# Reworking a minibinder against YALI0B11308p

The target is YALI0B11308p, a protein from the yeast Yarrowia; the sequence shown may be just one domain of it.

Target sequence: MAQTLTSIKDFLATCSRDDVESVTVKYSANDTKFKIRCPRMLYTLTVDDRTKADKIVQSLPSSIKIIKIGK

Starting binder: NKEFEKFLREMLRKKIKKIRREIKNLSKSQRKAVKVMKNIIKSDDLDEGFKKGIKILEELIKEDPKHRKFLQKIADLLRLMHVAYLIMQ

Co-folded model of the target and the binder:
């Protein structure tokens, strides 16, 4: 199952869940996608601004497995 | 954005409530960490509130390695919330 997150508010709440398995950061030419893997759900936040995306990456909790693709 | 600021303050209140529920007797450094979060909730300028709170937690981690995991989890939460706040400006 997959769900698109439309706000940083929803992203923050999702990252705070106890059941987060990993976060995948996929870099593309026009955006960066943050994919939060939970047991049954994949939540995706799309960020257009590379500077904002880089700030989010730097702030991701150290306790979560982070996978980077395409940089 | 007033609604996002309200969300962040409520998220901190829920974290404080969870901590008090899960830990019957907080240590001195744990009480200070709770105080840091309360001060952020009360601050008029969340950017400065987060900056000050994170700095205090970083010093607490240096001073009390016994509670490092607890303090680091709170610092990580505050850093993520701070960046989210700045992005929403």
């Amino acid at each position: 199952m997959a769900q698109t997150l439309t706000s940083i508010k929803d992203f923050l709440a999702t990252c705070s869940r106890d059941d987060v398995e990993s976060v995948t950061v996929k870099y593309s030419a026009n955006d960066t996608k943050f994919k939060i893997r939970c047991p049954r759900m994949l939540y995706t936040l799309t960020v257009d601004d590379r500077t904002k995306a880089d700030k989010i990456v730097q702030s991701l909790p150290s306790s979560i497995k982070i996978i980077k693709i395409g940089k | 954005n007033k609604e996002f600021e309200k969300f962040l303050r409520e998220m901190l209140r829920k974290k404080i409530k969870k901590i008090r529920r899960e830990i019957k007797n907080l240590s001195k450094s744990q009480r200070k960490a709770v105080k840091v979060m309360k001060n952020i909730i009360k601050s008029d300028d969340l950017d400065e509130g987060f900056k000050k709170g994170i700095k205090i937690l970083e010093e607490l981690i240096k001073e009390d390695p016994k509670h490092r995991k607890f303090l680091q989890k709170i610092a990580d939460l505050l850093r993520l919330m701070h960046v989210a706040y700045l992005i929403m400006q």

Every structure and every outcome below was computed; nothing was measured in the laboratory.

## Trial 1: Phe4Thr

Phe4 sits near the start of the binder's first helix, where it lay against the target's Ile8 and Lys9. The replacement put a small, polar threonine there in place of a large aromatic ring.

The Phe4Thr variant binds the target about as well as the starting design, probably. It brought no gain, so phenylalanine stayed. Thr4 made no lasting contact with the target. The likely reading is that, in this starting pose, Phe4 contributed little that the binder could not do without.

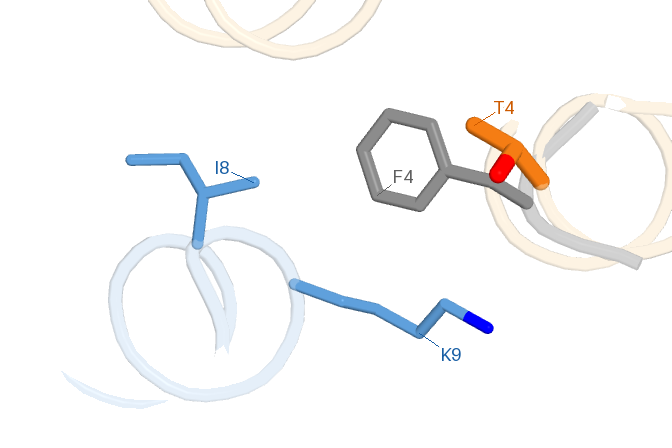
Phe4Thr in close-up, with the old side chain in gray, the new one in orange and the target's Ile8 and Lys9 in blue. In every panel, a dashed line is a polar contact in that particular model; a bond that most other predictions lack is treated as absent in the text.

## Trial 2: Phe7Ile + Leu8Val

Both positions are on the first helix. Phe7 covered the target's Lys9, while Leu8 made only slight contact with the target's Leu12. Each replacement swapped in a smaller nonpolar side chain.

With Phe7Ile + Leu8Val, the binder is expected to bind less tightly, and the pair was dropped. The model gave no reliable placement for this variant, so its new contacts cannot be described. Lost bulk, including the aromatic ring at position 7, may be to blame, but the trial cannot divide the effect between the two replacements.

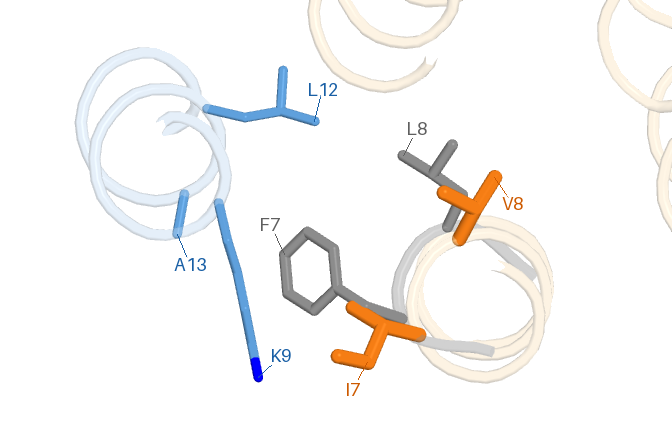
Phe7Ile + Leu8Val, laid onto the earlier design's pose, near the target's Lys9, Leu12 and Ala13.

## Trial 3: Leu80Asn

Leu80 is on the binder's fourth helix. It nestled against the target's Leu12, Cys15 and Ser59, a mostly nonpolar patch. Asparagine is similar in size but polar.

Carrying Leu80Asn, the binder is probably weaker than the best design so far, which remained the starting one. Again the predicted complex was too uncertain to read contacts from. A plausible reason is that a polar side chain is a poor partner for the target's Leu12.

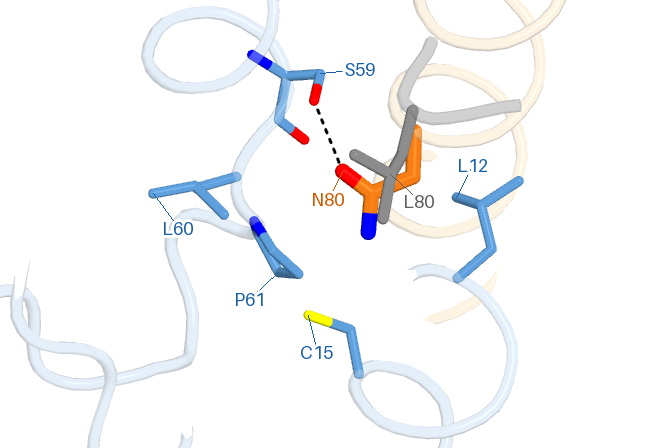
Leu80Asn beside the target's Leu12, Cys15, Ser59, Leu60 and Pro61.

## Trial 4: Met81Leu + Ala84Gly

These two positions are close together on the fourth helix. Met81 only grazed the target's Leu12, while Ala84 sat firmly against it. One replacement exchanged a flexible nonpolar side chain for a branched one; the other removed a side chain almost entirely.

If the binder takes on Met81Leu + Ala84Gly, its engagement with the target will likely be greatly enhanced. Both replacements were carried forward. Leu81 now rested against the target's Leu12, and so did the binder's Phe4 and Phe7, while Gly84 kept only light contact with Ile8 and Leu12. Leu80 lost its contact with Ser59. The smaller glycine may have made room for larger nonpolar groups around Leu12, though the two replacements were never tested apart.

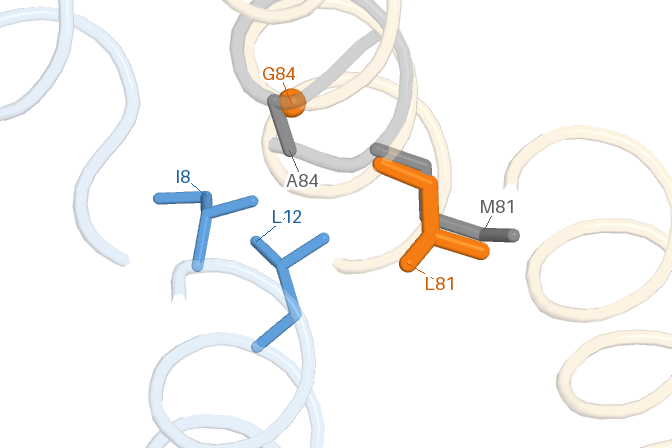
Met81Leu + Ala84Gly near the target's Ile8 and Leu12.

## Trial 5: Lys15Arg

Lys15, on the first helix, had no lasting contact with the target. Arginine keeps the positive charge and adds some length.

Lys15Arg likely favors complex formation, and it became part of the best design so far. The visible change was small: Arg15 just reached the target's Ser16. Elsewhere, the binder's Glu22 came near the target's Asp18, a pairing of like charges that should not help. The contacts do not really explain the predicted gain.

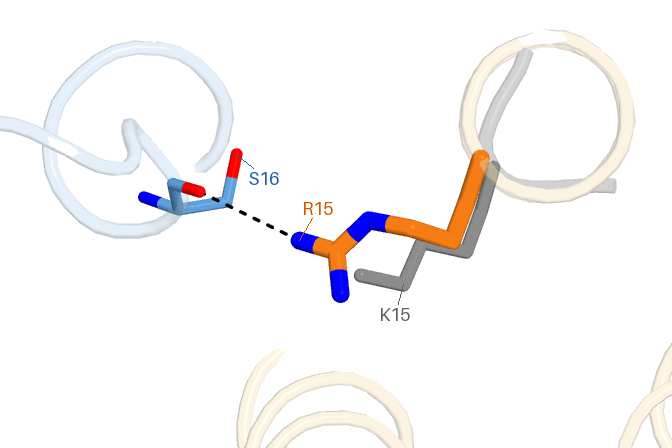
Lys15Arg near the target's Ser16.

## Trial 6: Leu80Asn

This replacement returned, now on a background containing Arg15, Leu81 and Gly84. Here Leu80 lay against the target's Leu12 and Cys15.

The Leu80Asn variant binds the target worse, probably, so leucine was kept. This time the pose could be read: Asn80 formed a hydrogen bond with Ser59 but no longer packed against Leu12 or Cys15. Phe7 also gained contact with the target's Ala13. The likely lesson is that one polar contact did not make up for the lost nonpolar ones.

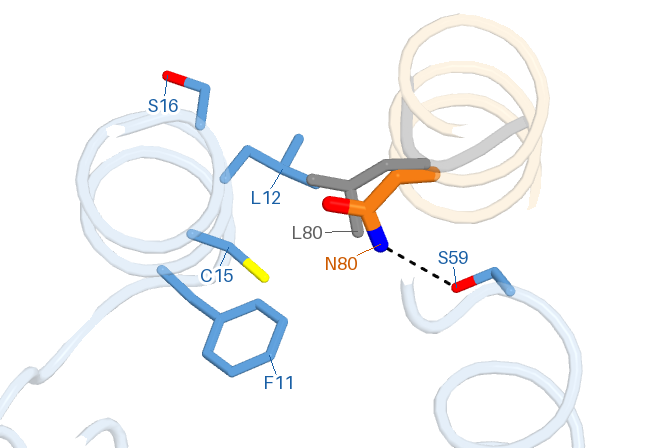
Leu80Asn on the updated design, with the target's Phe11, Leu12, Cys15, Ser16 and Ser59.

## Trial 7: Phe7Met

By now Phe7 was touching both Lys9 and Leu12 of the target. Methionine is also nonpolar, but it is flexible and has no ring.

With Phe7Met, the binder is expected to bind far less tightly, and the replacement was rejected. No trustworthy pose emerged, so the new contacts are unknown. Since methionine is nonpolar too, the loss may reflect a need for the aromatic ring.

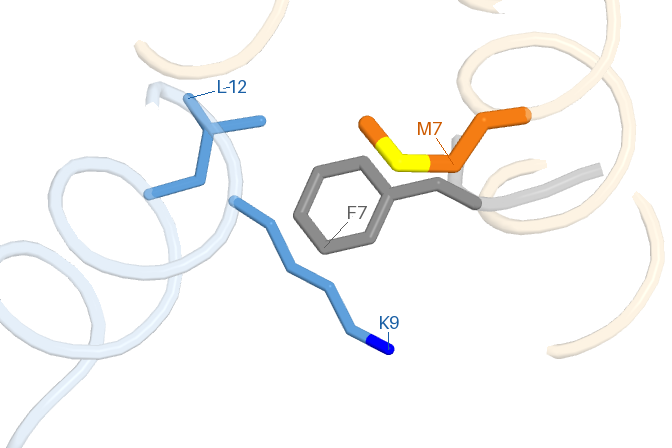
Phe7Met near the target's Lys9 and Leu12.

## Trial 8: Arg15Ala

Arg15, introduced in trial 5, made only glancing contact with the target's Ser16. Alanine removes both its length and its charge.

Carrying Arg15Ala, the binder is probably no different from the best design so far, which kept its arginine. Ala15 had no lasting contact, and the whole pose shifted. The binder's Arg79 gained hydrogen bonds to the backbone of Gln58 and Leu60 and settled against Ser59, while Phe4 lost Lys9 and Leu12, and Phe7 lost Leu12. These gains and losses may have offset one another. The result also suggests that a positive charge at position 15 is not essential.

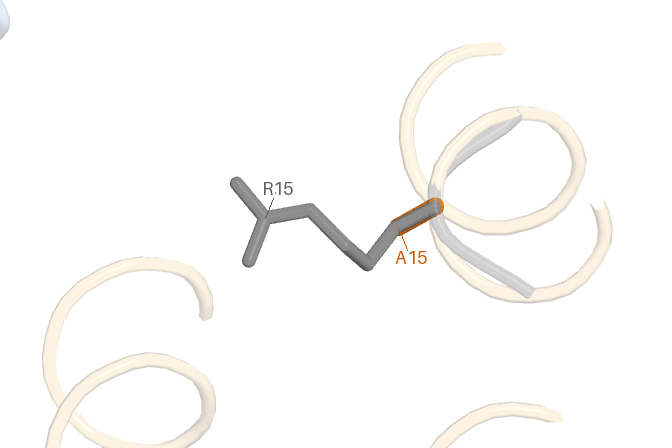
Arg15Ala, with the old binder laid onto the new pose and no target residue close enough to be drawn.

## Trial 9: Phe4Ser + Phe7Trp

In the best design so far, Phe4 packed against the target's Ile8, Lys9 and Leu12, and Phe7 against Lys9 and Leu12. The pair of replacements put a small polar residue at position 4 and a larger aromatic one at position 7.

If the binder takes on Phe4Ser + Phe7Trp, its engagement with the target will likely be severely impaired. Neither was kept. Trp7 still covered Lys9 and Leu12, but Ser4 had only a trace of contact with Lys9. The binder's Met11 and Leu81 both lost Leu12, while Met88 gained Lys9. Less nonpolar contact around Leu12 probably contributed, but the trial does not show which replacement did the harm.

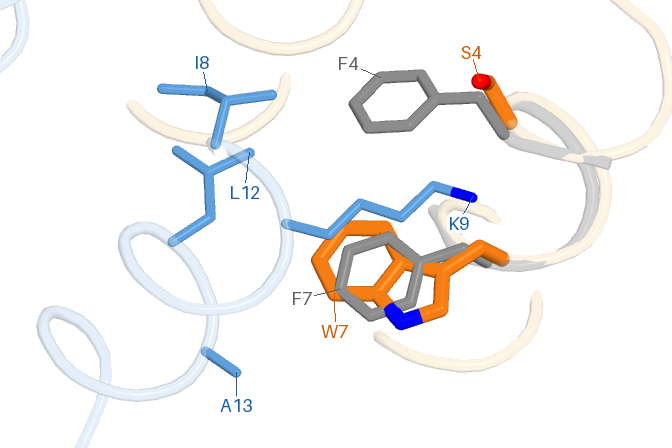
Phe4Ser + Phe7Trp near the target's Ile8, Lys9, Leu12 and Ala13.

## Trial 10: Leu80Ser

Leu80 still lay against the target's Leu12 and Cys15. Serine is both smaller and polar.

Leu80Ser likely disfavors complex formation, and strongly so; leucine stayed. Ser80 made a hydrogen bond to the backbone of the target's Ser59, and the binder's Ile87 picked up contact with Lys55. Neither appears to have replaced the nonpolar contact lost at Leu12 and Cys15.

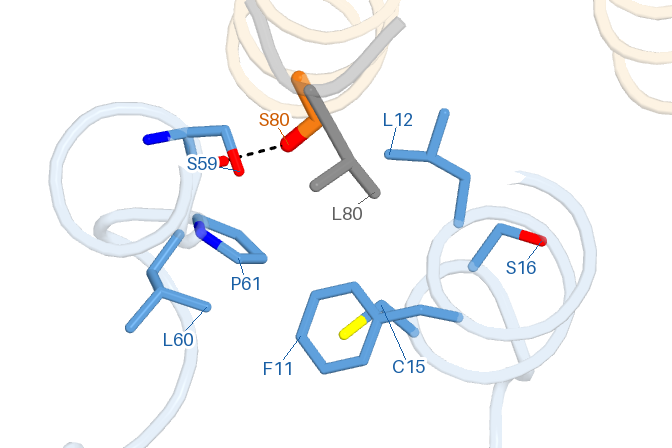
Leu80Ser with the target's Phe11, Leu12, Cys15, Ser16, Ser59, Leu60 and Pro61.

## Trial 11: Lys18Arg

Lys18, on the first helix, formed a salt bridge with the target's Asp18. Arginine carries the same positive charge.

The Lys18Arg variant binds the target about equally well, probably, and lysine was retained. Arg18 kept the salt bridge, and Leu80 gained contact with the target's Ser16. The preserved charge pairing is the likely reason so little changed.

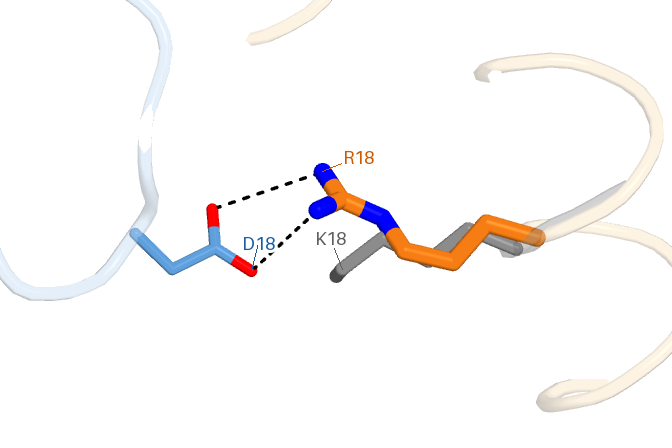
Lys18Arg facing the target's Asp18.

## Trial 12: Ile61Val + Leu80Phe

Ile61, on the third helix, had no lasting contact with the target. Leu80 had its usual place against Leu12 and Cys15. Valine is slightly smaller than isoleucine, while phenylalanine is bulkier than leucine.

With Ile61Val + Leu80Phe, the binder is expected to bind less tightly, and both replacements were left out. Val61 still touched nothing lasting. Phe80 spread over Phe11, Leu12, Cys15, Ser59, Leu60 and Pro61, and Phe7 gained Ala13. In exchange, Met11 lost Ala13 and Gln72 lost its hydrogen bond to Ser62; Glu22 also moved away from Asp18. More contact at position 80 did not bring a better prediction, perhaps because the larger ring disturbed its surroundings.

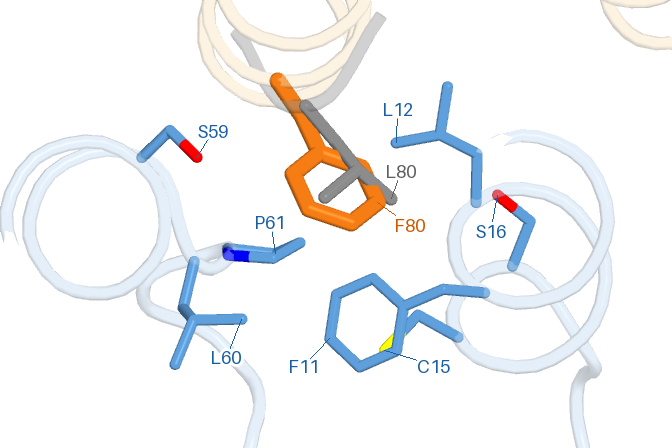
Leu80Phe with the target's Phe11, Leu12, Cys15, Ser16, Ser59, Leu60 and Pro61.

## Trial 13: Arg79Glu + Leu80Ile

Arg79, on the fourth helix, lightly touched the target's Ser59, next to Leu80 with its contacts to Leu12 and Cys15. One replacement reversed a charge; the other kept a nonpolar side chain but changed its shape.

Carrying Arg79Glu + Leu80Ile, the binder is probably much weaker than the best design so far, which went forward unchanged. The modelled complex was not dependable enough to show new contacts. The charge reversal may have hurt, since the target has several lysines, but the change at position 80 cannot be ruled out.

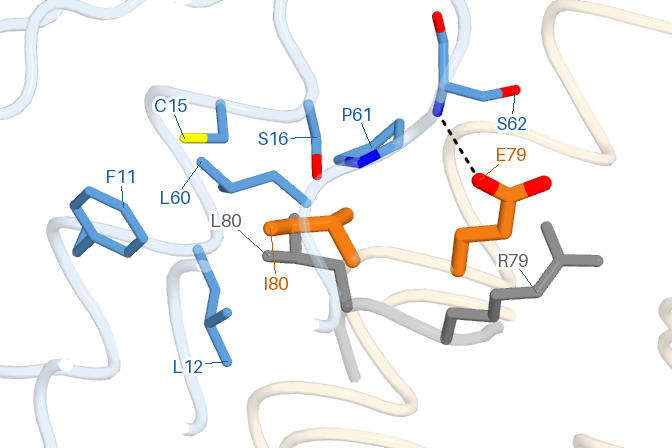
Arg79Glu + Leu80Ile near the target's Phe11, Leu12, Cys15, Ser16, Leu60, Pro61 and Ser62.

## Trial 14: Gln72Ile

Gln72 is near the start of the fourth helix, where it formed a hydrogen bond with the target's Ser62. Isoleucine cannot form one through its side chain.

If the binder takes on Gln72Ile, its engagement with the target will likely be enhanced. The replacement was carried forward. Ile72 made only faint contact with Ser62 and Ser63, so the contacts do not account for the gain. They do suggest that the hydrogen bond from Gln72 was dispensable.

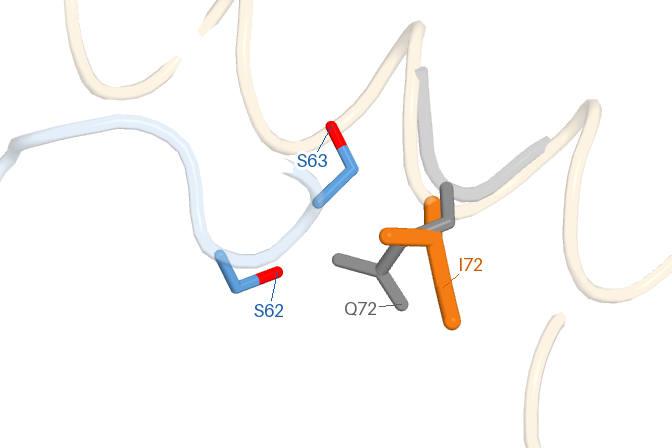
Gln72Ile near the target's Ser62 and Ser63.

## Trial 15: Asp76Val

Asp76, also on the fourth helix, packed against the target's Pro61 and Ser62 and formed hydrogen bonds with Ser62 and Ser63, including their backbones. Valine is nonpolar and uncharged.

Asp76Val likely disfavors complex formation by a wide margin, so aspartate stayed. Val76 kept only the contact with Pro61. Losing the hydrogen bonds to the two serines is the probable cause.

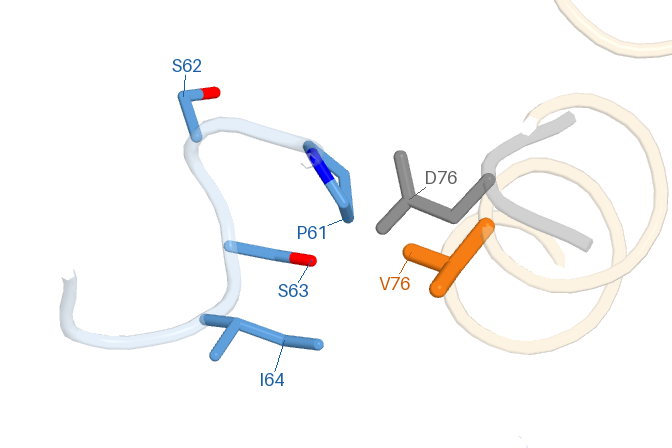
Asp76Val with the target's Pro61, Ser62, Ser63 and Ile64.

## Trial 16: Leu80Tyr

Leu80 remained against the target's Leu12 and Cys15. Tyrosine brings a large aromatic ring with a polar hydroxyl group.

The Leu80Tyr variant binds the target far worse, probably, and was not adopted. The model could not place it with confidence. Extra size, added polarity or both may be poorly tolerated here.

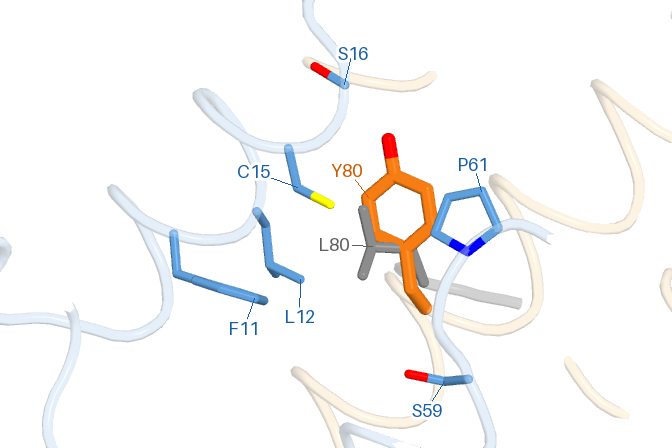
Leu80Tyr near the target's Phe11, Leu12, Cys15, Ser16, Ser59 and Pro61.

## Trial 17: Met11Thr + Val83Leu

Met11, on the first helix, packed against the target's Leu12 and Ala13. Val83, on the fourth, packed against Lys55 and Ser59. The replacements made position 11 smaller and more polar, and position 83 larger.

With Met11Thr + Val83Leu, the binder is expected to bind far less tightly, and neither was accepted. No firm pose was available to show what replaced the old contacts. Threonine's poorer match to Leu12 is one possible reason, but the two effects cannot be separated.

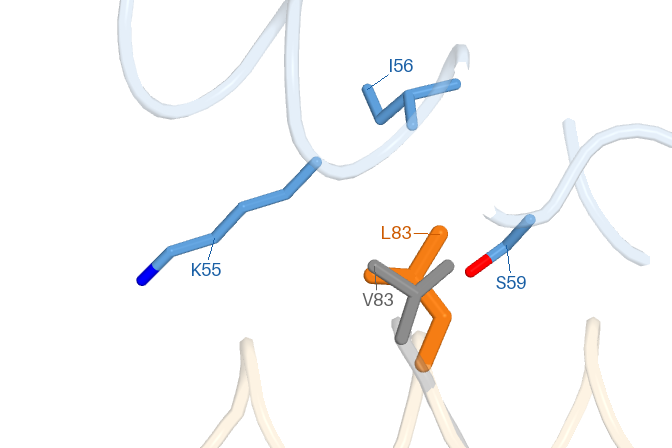
Val83Leu near the target's Lys55, Ile56 and Ser59.

## The final design

The best design overall is the one reached with Gln72Ile. It also carries Lys15Arg, Met81Leu and Ala84Gly, and is predicted to bind far better than the starting binder.

Final binder: NKEFEKFLREMLRKRIKKIRREIKNLSKSQRKAVKVMKNIIKSDDLDEGFKKGIKILEELIKEDPKHRKFLIKIADLLRLLHVGYLIMQ

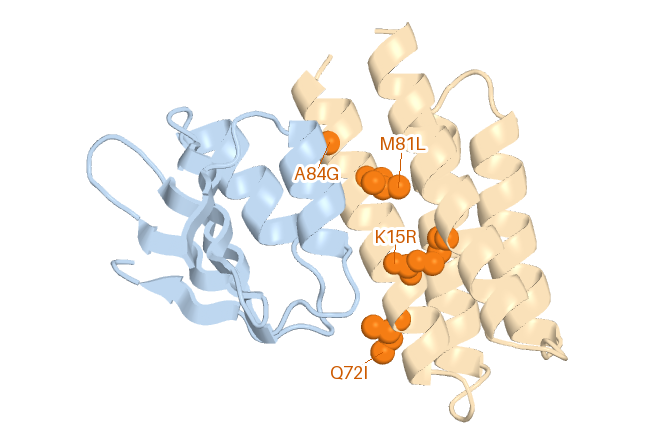
The whole final complex, with the target in pale blue, the binder in pale orange and the side chains that differ from the start as orange spheres.

## What this target wants from a binder

The predictions favor a nonpolar core built around the target's Leu12. In the final design, the binder's Phe4, Phe7, Met11, Leu80 and Leu81 all meet there. Position 80 gives the clearest lesson: leucine was better than every alternative tried. Asparagine, serine and tyrosine each failed alone, while phenylalanine and isoleucine failed alongside other replacements. A nonpolar side chain of leucine's size and shape seems the safest choice.

Position 7 favors phenylalanine. Methionine alone was much worse; isoleucine and tryptophan also lost, but in pairs. Position 4 is less settled, since threonine cost little in the starting design and serine was tested only later, together with Trp7. Leu81 and Gly84 are worth keeping as a pair, as their separate contributions are unknown.

Around this core, polar groups appear to matter where they have a definite partner. Asp76 should stay to hydrogen-bond with the target's Ser62 and Ser63. Position 18 needs a positive charge to face the target's Asp18, and either lysine or arginine seems to serve. Position 72 can be nonpolar. Position 15 is tolerant, with arginine and alanine predicted to be about equal.

The main things to avoid are polar or oversized side chains at position 80, loss of the aromatic ring at position 7, and loss of the acid at position 76. Positions 11, 79 and 83 call for caution, because they were changed only in pairs that did poorly.